Engineer: The target is the mini-circle protein from the Terrabacteria group: MSDFPDGTADELELHLRWLAFLRGAVLRKAAGITDEQSRWRPDGKLLPLIGLVNHLTNVERRWIDGGMLGGPAGKSEDEYTPGPELTIDAACTAYRERAAVTDAAVRELHDLTTPCRWGDNTDLRFVLLHLINETARHAGHADAVRELLDGTTGE

The starting binder has 68 residues: SDDEFSEEDVYKAVENSLNGLIEEEESLSRKIEAAKKAGDPKALKELQDAREAVTNLMRIYEKVLAKR

Predicted starting complex, target first:
């Protein structure tokens, strides 16, 4: 398993490669578990694996569709603890689909200086760094939860 | 190993997103007509702004699909 993505001189594509690499780390930790395991919360304090996947899906939707494209930006109070109808397989499929939509939208915008509608002096570069930061932090959470669950280590 | 998402899978994901936005636009249009009949100008403006946001997003995804 590589510790980082391949580099490129294309800055926009470099951001997307880092984001894709980190999404992969999250998805690998959500793979091969049951729905019950995906909802388990270590000591009732850490977030469940399905919640991390669902949260990251919604973070990408809000910042890209809402922040960059002016679309709907609603937040869900339950995104970390989604209702029992959502399975881990469905959550991971939705995350992969969201990732594809995010990357297509980013490539359509292509200009890293495209203004974001949220905050002062924010743009597509800012948003991509925020998504990278969010995904990296939650990949670390997923690593910890998965290790506590069944001893699985590595990224 | 990592999942591979084909070019066709990307277009299907974008198409699914667009279909959801179309349904949302239709729902907002019905709510806009109700707000007009109710004579609630604050609600009407909020709904019109929301529909514009959805329509703007639809245009972007339509441009992506046009490259298919």
């Amino acid at each position: 398993m590589s510790d980082f993505p391949d580099g490129t001189a294309d800055e926009l594509e470099l951001h997307l490669r880092w984001l894709a690499f980190l999404r992969g780390a999250v998805l690998r930790k959500a793979a091969g578990i049951t729905d019950e395991q995906s909802r388990w919360r270590p000591d009732g304090k850490l977030l469940p694996l399905i919640g991390l996947v669902n949260h990251l899906t919604n973070v990408e939707r809000r910042w890209i569709d809402g922040g960059m494209l002016g679309g709907p930006a609603g937040k869900s109070e339950d995104e970390y603890t989604p209702g029992p109808e959502l399975t881990i397989d469905a959550a991971c499929t939705a995350y992969r689909e969201r990732a594809a939509v995010t990357d297509a939208a980013v490539r359509e915008l292509h200009d890293l200086t495209t203004p974001c509608r949220w905050g002062d002096n924010t743009d597509l570069r800012f948003v991509l760094l925020h998504l990278i930061n969010e995904t990296a932090r939650h990949a670390g959470h997923a690593d910890a939860v998965r290790e506590l669950l069944d001893g699985t280590t590595g990224e | 190993s990592d999942d591979e998402f084909s070019e066709e899978d990307v277009y299907k994901a974008v198409e699914n997103s667009l279909n959801g936005l179309i349904e949302e636009e239709e729902s907002l249009s019905r709510k806009i007509e109700a707000a007009k009949k109710a004579g609630d100008p604050k609600a009407l403006k909020e709904l019109q702004d929301a529909r514009e946001a959805v329509t703007n997003l639809m245009r972007i995804y339509e441009k992506v699909l046009a490259k298919r």

How does it sit?

Analyst: Its opening loop lies against target R96, its first helix against E97, A100 and V101, and its second across D65, L69, G71, P72 and E108. All structures and binding outcomes here are computed, and none has been measured. Each variant is built on and compared with the template, the best design so far.

Engineer: Binder D2 has no steady contact, and V54 rests on target P72. Is D2E/V54W likely to reinforce the interaction?

Analyst: No, it is likely left as is, so the template stays. E2 finds no partner and W54 still rests on P72. The binder shifts, trading contacts along its opening loop and first helix for no apparent gain.

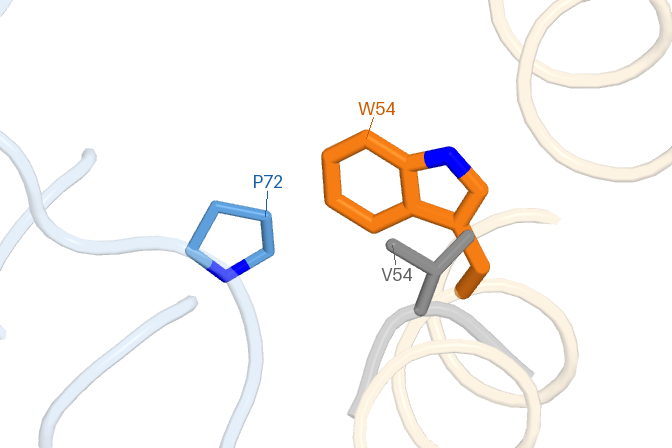
V54W beside target P72, with the old side chain gray, the new one orange and target residues blue. These views use one predicted model apiece and draw its polar contacts as dashes; the text follows the consensus of the predictions, so the two can differ.

Engineer: Binder A53 sits against target G71. Does A53I bind more tightly or more loosely?

Analyst: Far more loosely, by prediction, with no reliable placement. Isoleucine branches close to the backbone and may be too awkward against this glycine-rich loop.

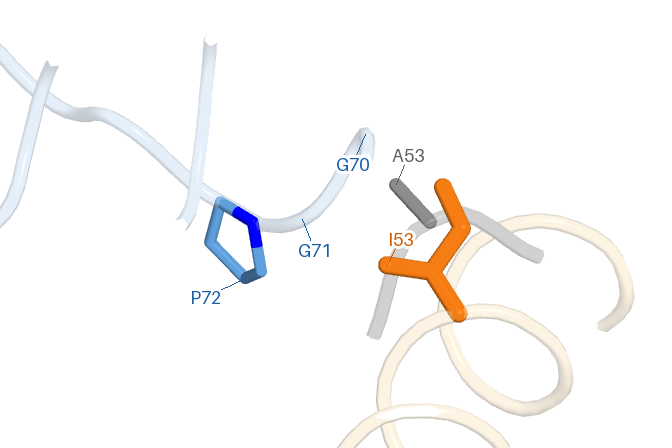
A53I with target G70, G71 and P72.

Engineer: Binder D3 forms a salt bridge with target R96, E24 has no steady partner, and V64 touches target E108. Is D3Y/E24Y/V64Y enhancing, neutral or detrimental?

Analyst: Strongly detrimental in the model. No convincing arrangement emerges, so no single tyrosine can be blamed.

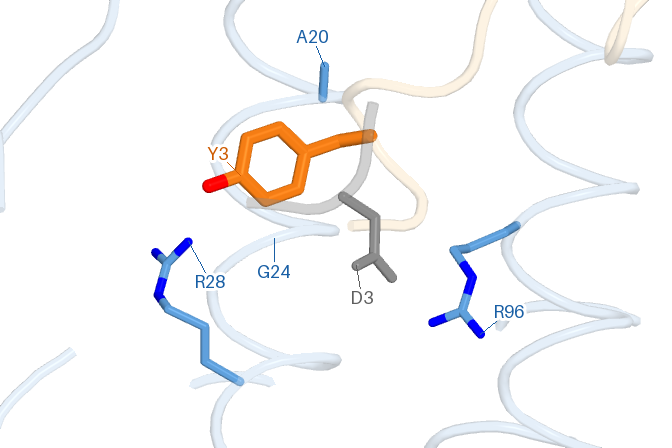
D3Y laid onto the earlier design's pose, with target A20, G24, R28 and R96.

Engineer: D3F/D9E also replaces that bridging aspartate, along with binder D9, which makes no steady contact. What follows for target engagement?

Analyst: Probably much stronger engagement, and this becomes the template. F3 nestles among target A20, R23, G24, L27, Y95, R96 and A99, while E9 stays out of contact. Burying a ring among nonpolar groups and arginine stems plausibly outweighs the lost salt bridge, though the mutations are not tested separately.

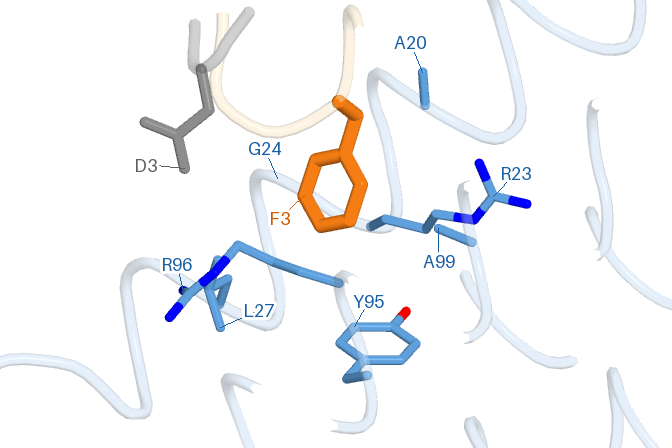
D3F, with the old binder laid onto the new pose, among target A20, R23, G24, L27, Y95, R96 and A99.

Engineer: Binder I60 leans on target L69. Is I60F likely to strengthen the interaction?

Analyst: Yes, likely strengthened, and it joins the template. F60 keeps L69 and reaches target A105, E108 and L109, apparently covering a largely nonpolar patch that isoleucine cannot span.

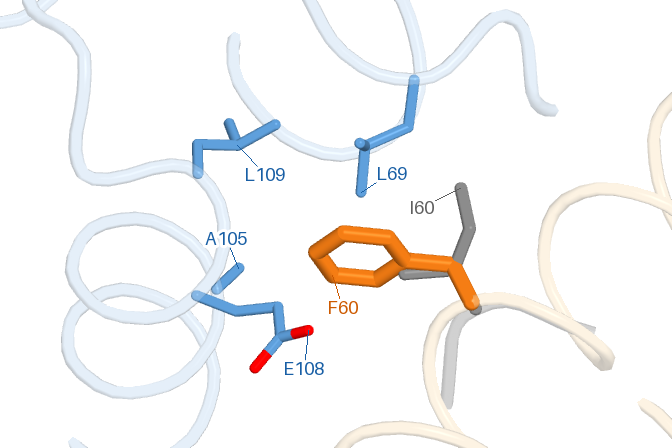
I60F with target L69, A105, E108 and L109.

Engineer: Binder V10 only grazes target A100 and A104. Is V10I tighter or looser?

Analyst: Neither; it is predicted to bind about as well, so V10 stays. I10 also brushes target R107, but all its contacts seem too light to matter.

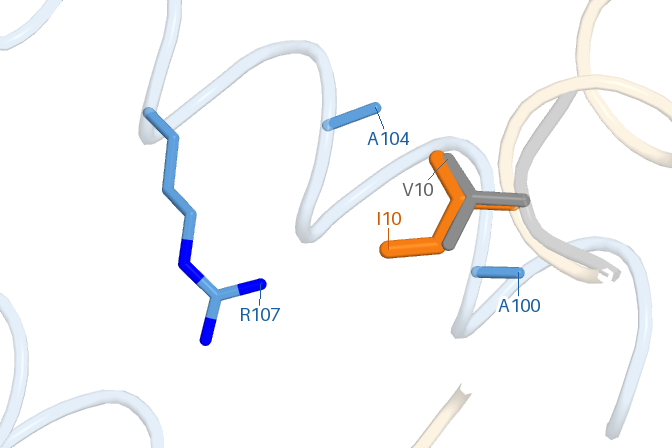
V10I with target A100, A104 and R107.

Engineer: Binder D2 now holds target R96 through a salt bridge and a backbone hydrogen bond. How would you classify D2Y?

Analyst: Neutral, as computed, and not kept. Y2 lies against target P5, R17, A20 and F21, while binder F3 loses target Y95. The new packing may just offset what is given up.

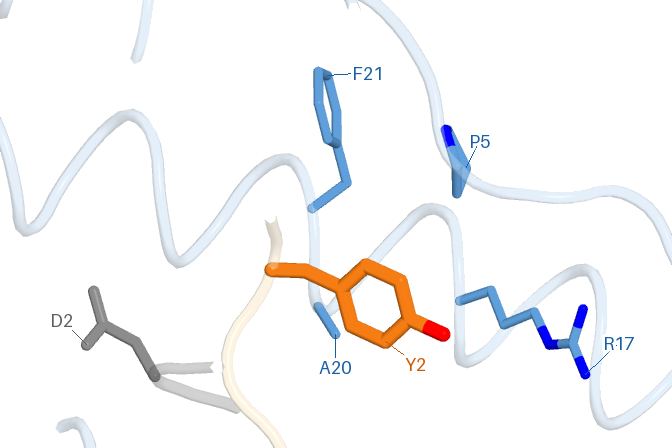
D2Y, with the old binder laid onto the new pose, near target P5, R17, A20 and F21.

Engineer: Binder F5 covers target R96, A99 and A100, V14 meets V101, and E24 skims P72. What do you predict for F5L/V14I/E24Y?

Analyst: Probably much weaker engagement, with no dependable binding position. E24Y appears in both this and the triple-tyrosine variant, but losing the F5 ring or crowding position 14 could equally be responsible.

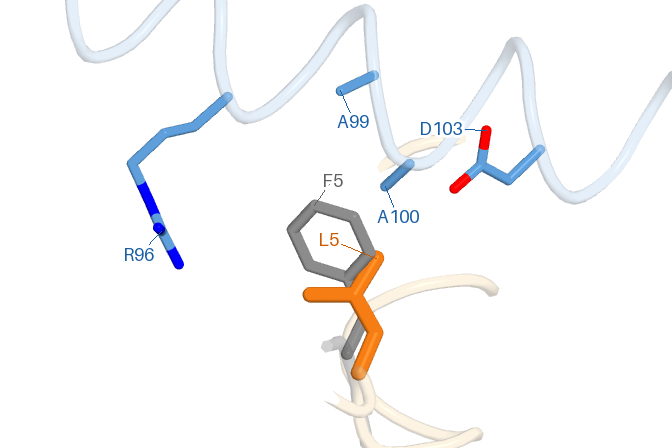
F5L laid onto the earlier design's pose, with target R96, A99, A100 and D103.

Engineer: Binder L57 fits against target D65, L69 and G71. Is L57F likely to reinforce binding?

Analyst: No, likely badly undermined. F57 keeps those neighbours and adds P72, but binder S17 loses target V101 and binder A53 loses target G71. The ring may wedge the surfaces apart.

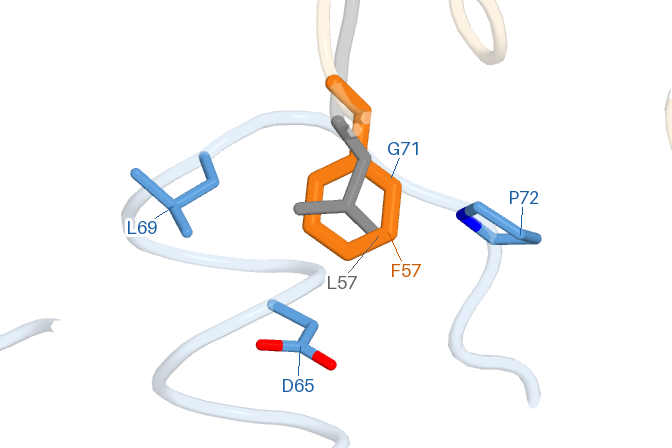
L57F with target D65, L69, G71 and P72.

Engineer: Binder F3 fills the pocket running from target A20 to A99. Does F3L tighten or loosen binding?

Analyst: Neither, in the prediction, and F3 stays. L3 touches only target R23, L27 and R96, which suggests that a sizeable nonpolar side chain suffices without a ring.

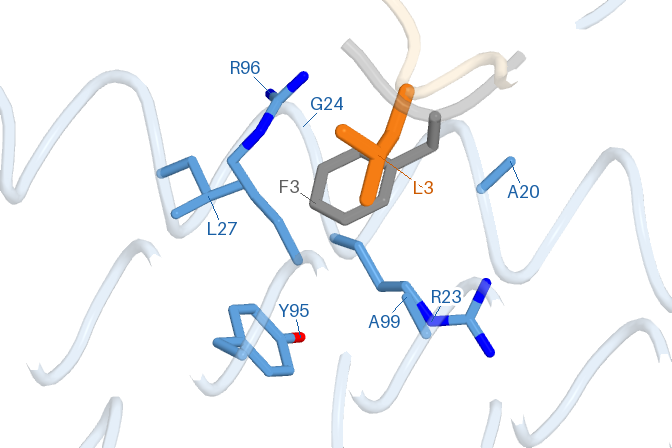
F3L with target A20, R23, G24, L27, Y95, R96 and A99.

Engineer: F3L/F60R repeats that mutation and replaces the binder ring on target L69, A105, E108 and L109. Enhancing, neutral or detrimental?

Analyst: Predicted to be severely detrimental. The binder shifts, leaving L3 barely reaching target A73 and G74, and R60 brushing R125 and L129. Since F3L alone is tolerated, the likelier cause is putting a charge on the nonpolar patch.

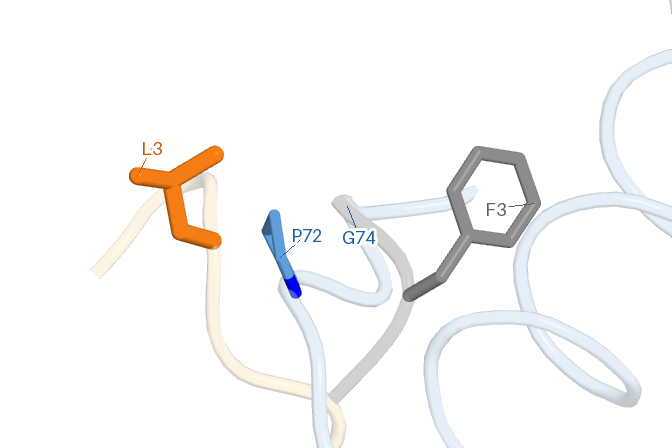
F3L, with the old binder laid onto the new pose, near target P72 and G74.

Engineer: With binder D2 holding target R96 and A53 against target G71, what does D2E/A53Q do to engagement?

Analyst: Probably no change, so the template stands. E2 keeps the backbone bond to R96 and moves its salt bridge to target R28. Q53 lies along G70 and G71, perhaps fitting because it is unbranched near the backbone.

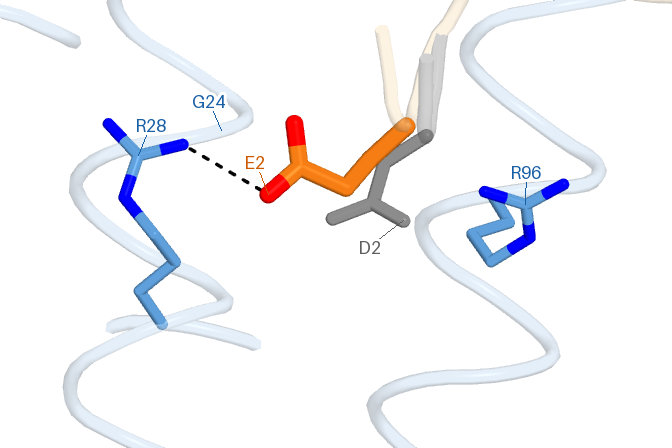
D2E with target G24, R28 and R96.

Engineer: Binder A13 touches target E97, and K67 forms a salt bridge with target E108. Is A13E/K67S likely to reinforce the interaction?

Analyst: No, likely greatly undermined. The binder settles differently, with E13 by target R62, W63, H130 and the like-charged E134, and S67 by D120. Repulsion from E97 and the lost bridge could both disfavor the original site.

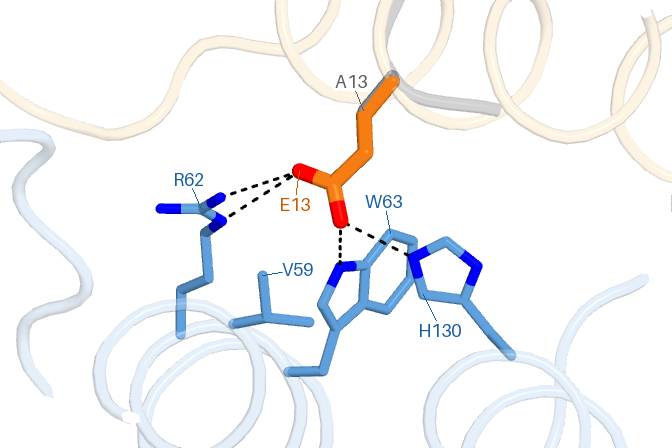
A13E, with the old binder laid onto the new pose, near target V59, R62, W63 and H130.

Engineer: E24K/F60M/K67M alters the binder's light touch on target P72, its ring on the L69 patch and its bridge to E108. Tighter or looser?

Analyst: Much looser, as modelled. K24 has no steady partner, M60 misses target A105, and M67 hardly reaches E108. Binder Y61 also loses target L69 and A105. Thinner packing and the missing charge pair may both contribute.

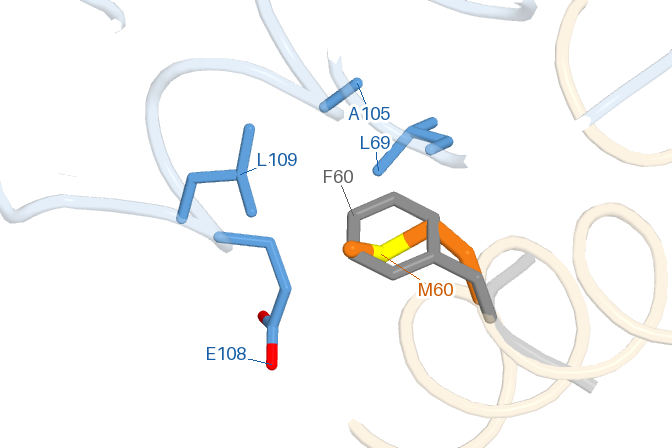
F60M with target L69, A105, E108 and L109.

Engineer: Back at binder A53, against target G71, how does A53N classify?

Analyst: Neutral by prediction, and not adopted. N53 lies along G70 and G71 as glutamine does, again suggesting that shape matters more than size here.

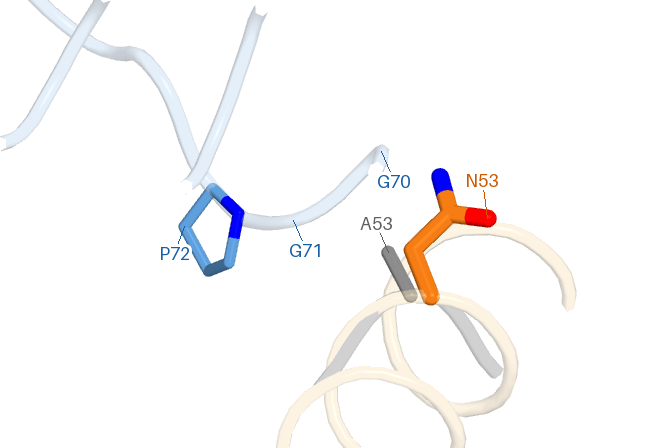
A53N with target G70, G71 and P72.

Engineer: D2A/F3G/F60G removes the binder side chains bridging to target R96, filling the L27 pocket and covering the L69 patch. What is the consequence?

Analyst: Probably weaker engagement. Neither glycine makes steady contact, and A2 just grazes target A100. New contacts elsewhere, including a hydrogen bond from binder N56 to the target G70 backbone, may cushion the loss of packing.

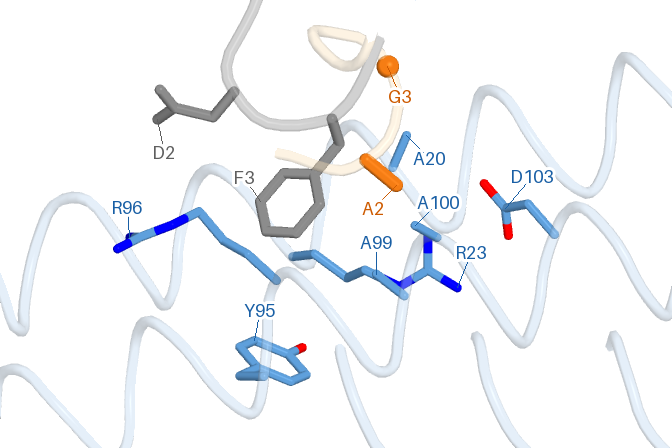
F3G and D2A with target A20, R23, Y95, R96, A99, A100 and D103.

Engineer: Binder V14 meets target V101, E24 skims P72, and L57 sits on D65, L69 and G71. Is V14F/E24P/L57E likely to reinforce binding?

Analyst: No, likely severely undermined, with no trustworthy placement. E57 would put an acid beside target D65, proline could disrupt the first helix, and F14 may crowd V101. Their effects cannot be separated.

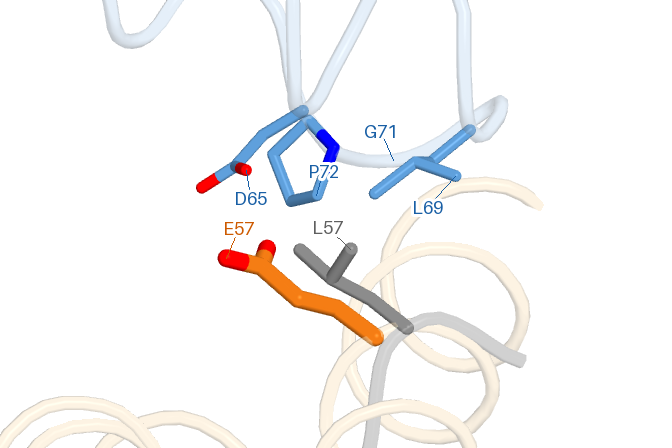
L57E laid onto the earlier design's pose, with target D65, L69, G71 and P72.

Engineer: Binder F60 spans target L69, A105, E108 and L109. Does F60Y bind more tightly or more loosely?

Analyst: More loosely, the prediction says. Y60 retains L69 and E108 but loses A105 and L109. Its hydroxyl probably suits that nonpolar corner poorly.

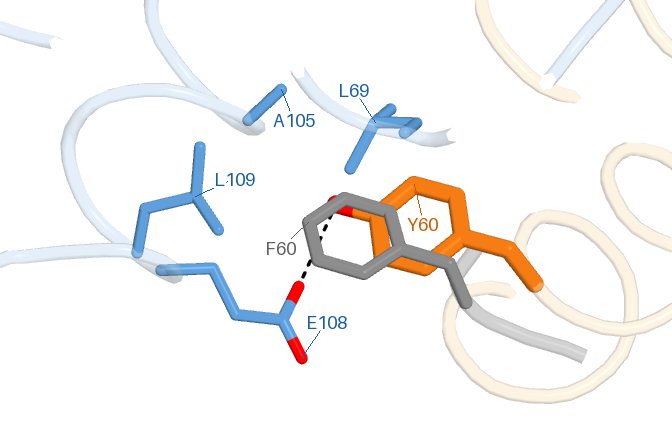
F60Y with target L69, A105, E108 and L109.

Engineer: Binder V10 grazes target A100 and A104, S17 touches V101, and A53 meets G71. Is V10I/S17Y/A53G enhancing, neutral or detrimental?

Analyst: Enhancing, as computed, and it becomes the template. I10 settles on A100, Y17 packs against target D65 and V101 while hydrogen bonding to D65, and G53 lightly skirts the loop. Tyrosine suits that mix of acid and nonpolar surface, and V10I alone is neutral, but the gain cannot be assigned to one mutation.

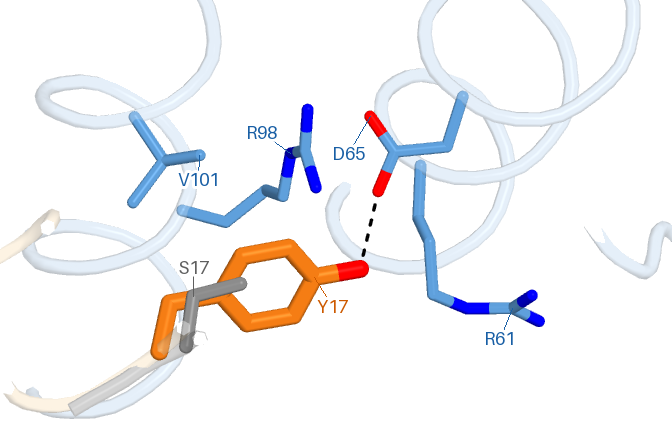
S17Y with target R61, D65, R98 and V101.

Engineer: Which design comes out best overall?

Analyst: That one, carrying D3F/D9E/V10I/S17Y/A53G/I60F. It has a confidently modelled interface and is predicted to bind far better than the start: SDFEFSEEEIYKAVENYLNGLIEEEESLSRKIEAAKKAGDPKALKELQDAREGVTNLMRFYEKVLAKR

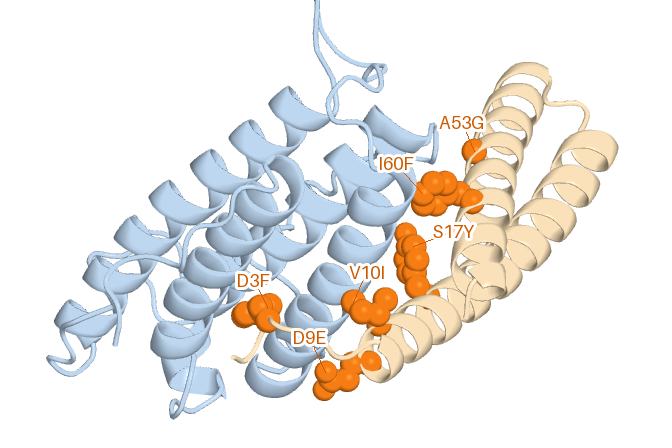
The final complex, with the target pale blue, the binder pale orange and side chains that differ from the start as orange spheres.

Engineer: What does this target want from a binder?

Analyst: The predictions favor nonpolar anchors at both ends of the site: phenylalanine or leucine at binder position 3, in the pocket by target L27 and R96, and phenylalanine at 60, on target L69, A105 and L109. Between them, they favor leucine at 57 and tyrosines at 17 and 61 that hydrogen bond to target D65 while covering V101. Binder F5 on target A99 and A100, and binder K67 paired with target E108, look worth keeping, though neither is changed alone. Binder positions 2, 10 and 54 appear more tolerant.

They disfavor isoleucine at binder 53, a ring at 57, and a hydroxyl or, probably, a charge at 60. With less certainty, they also argue against acids at binder 13 and 57, which face the target's own E97 and D65.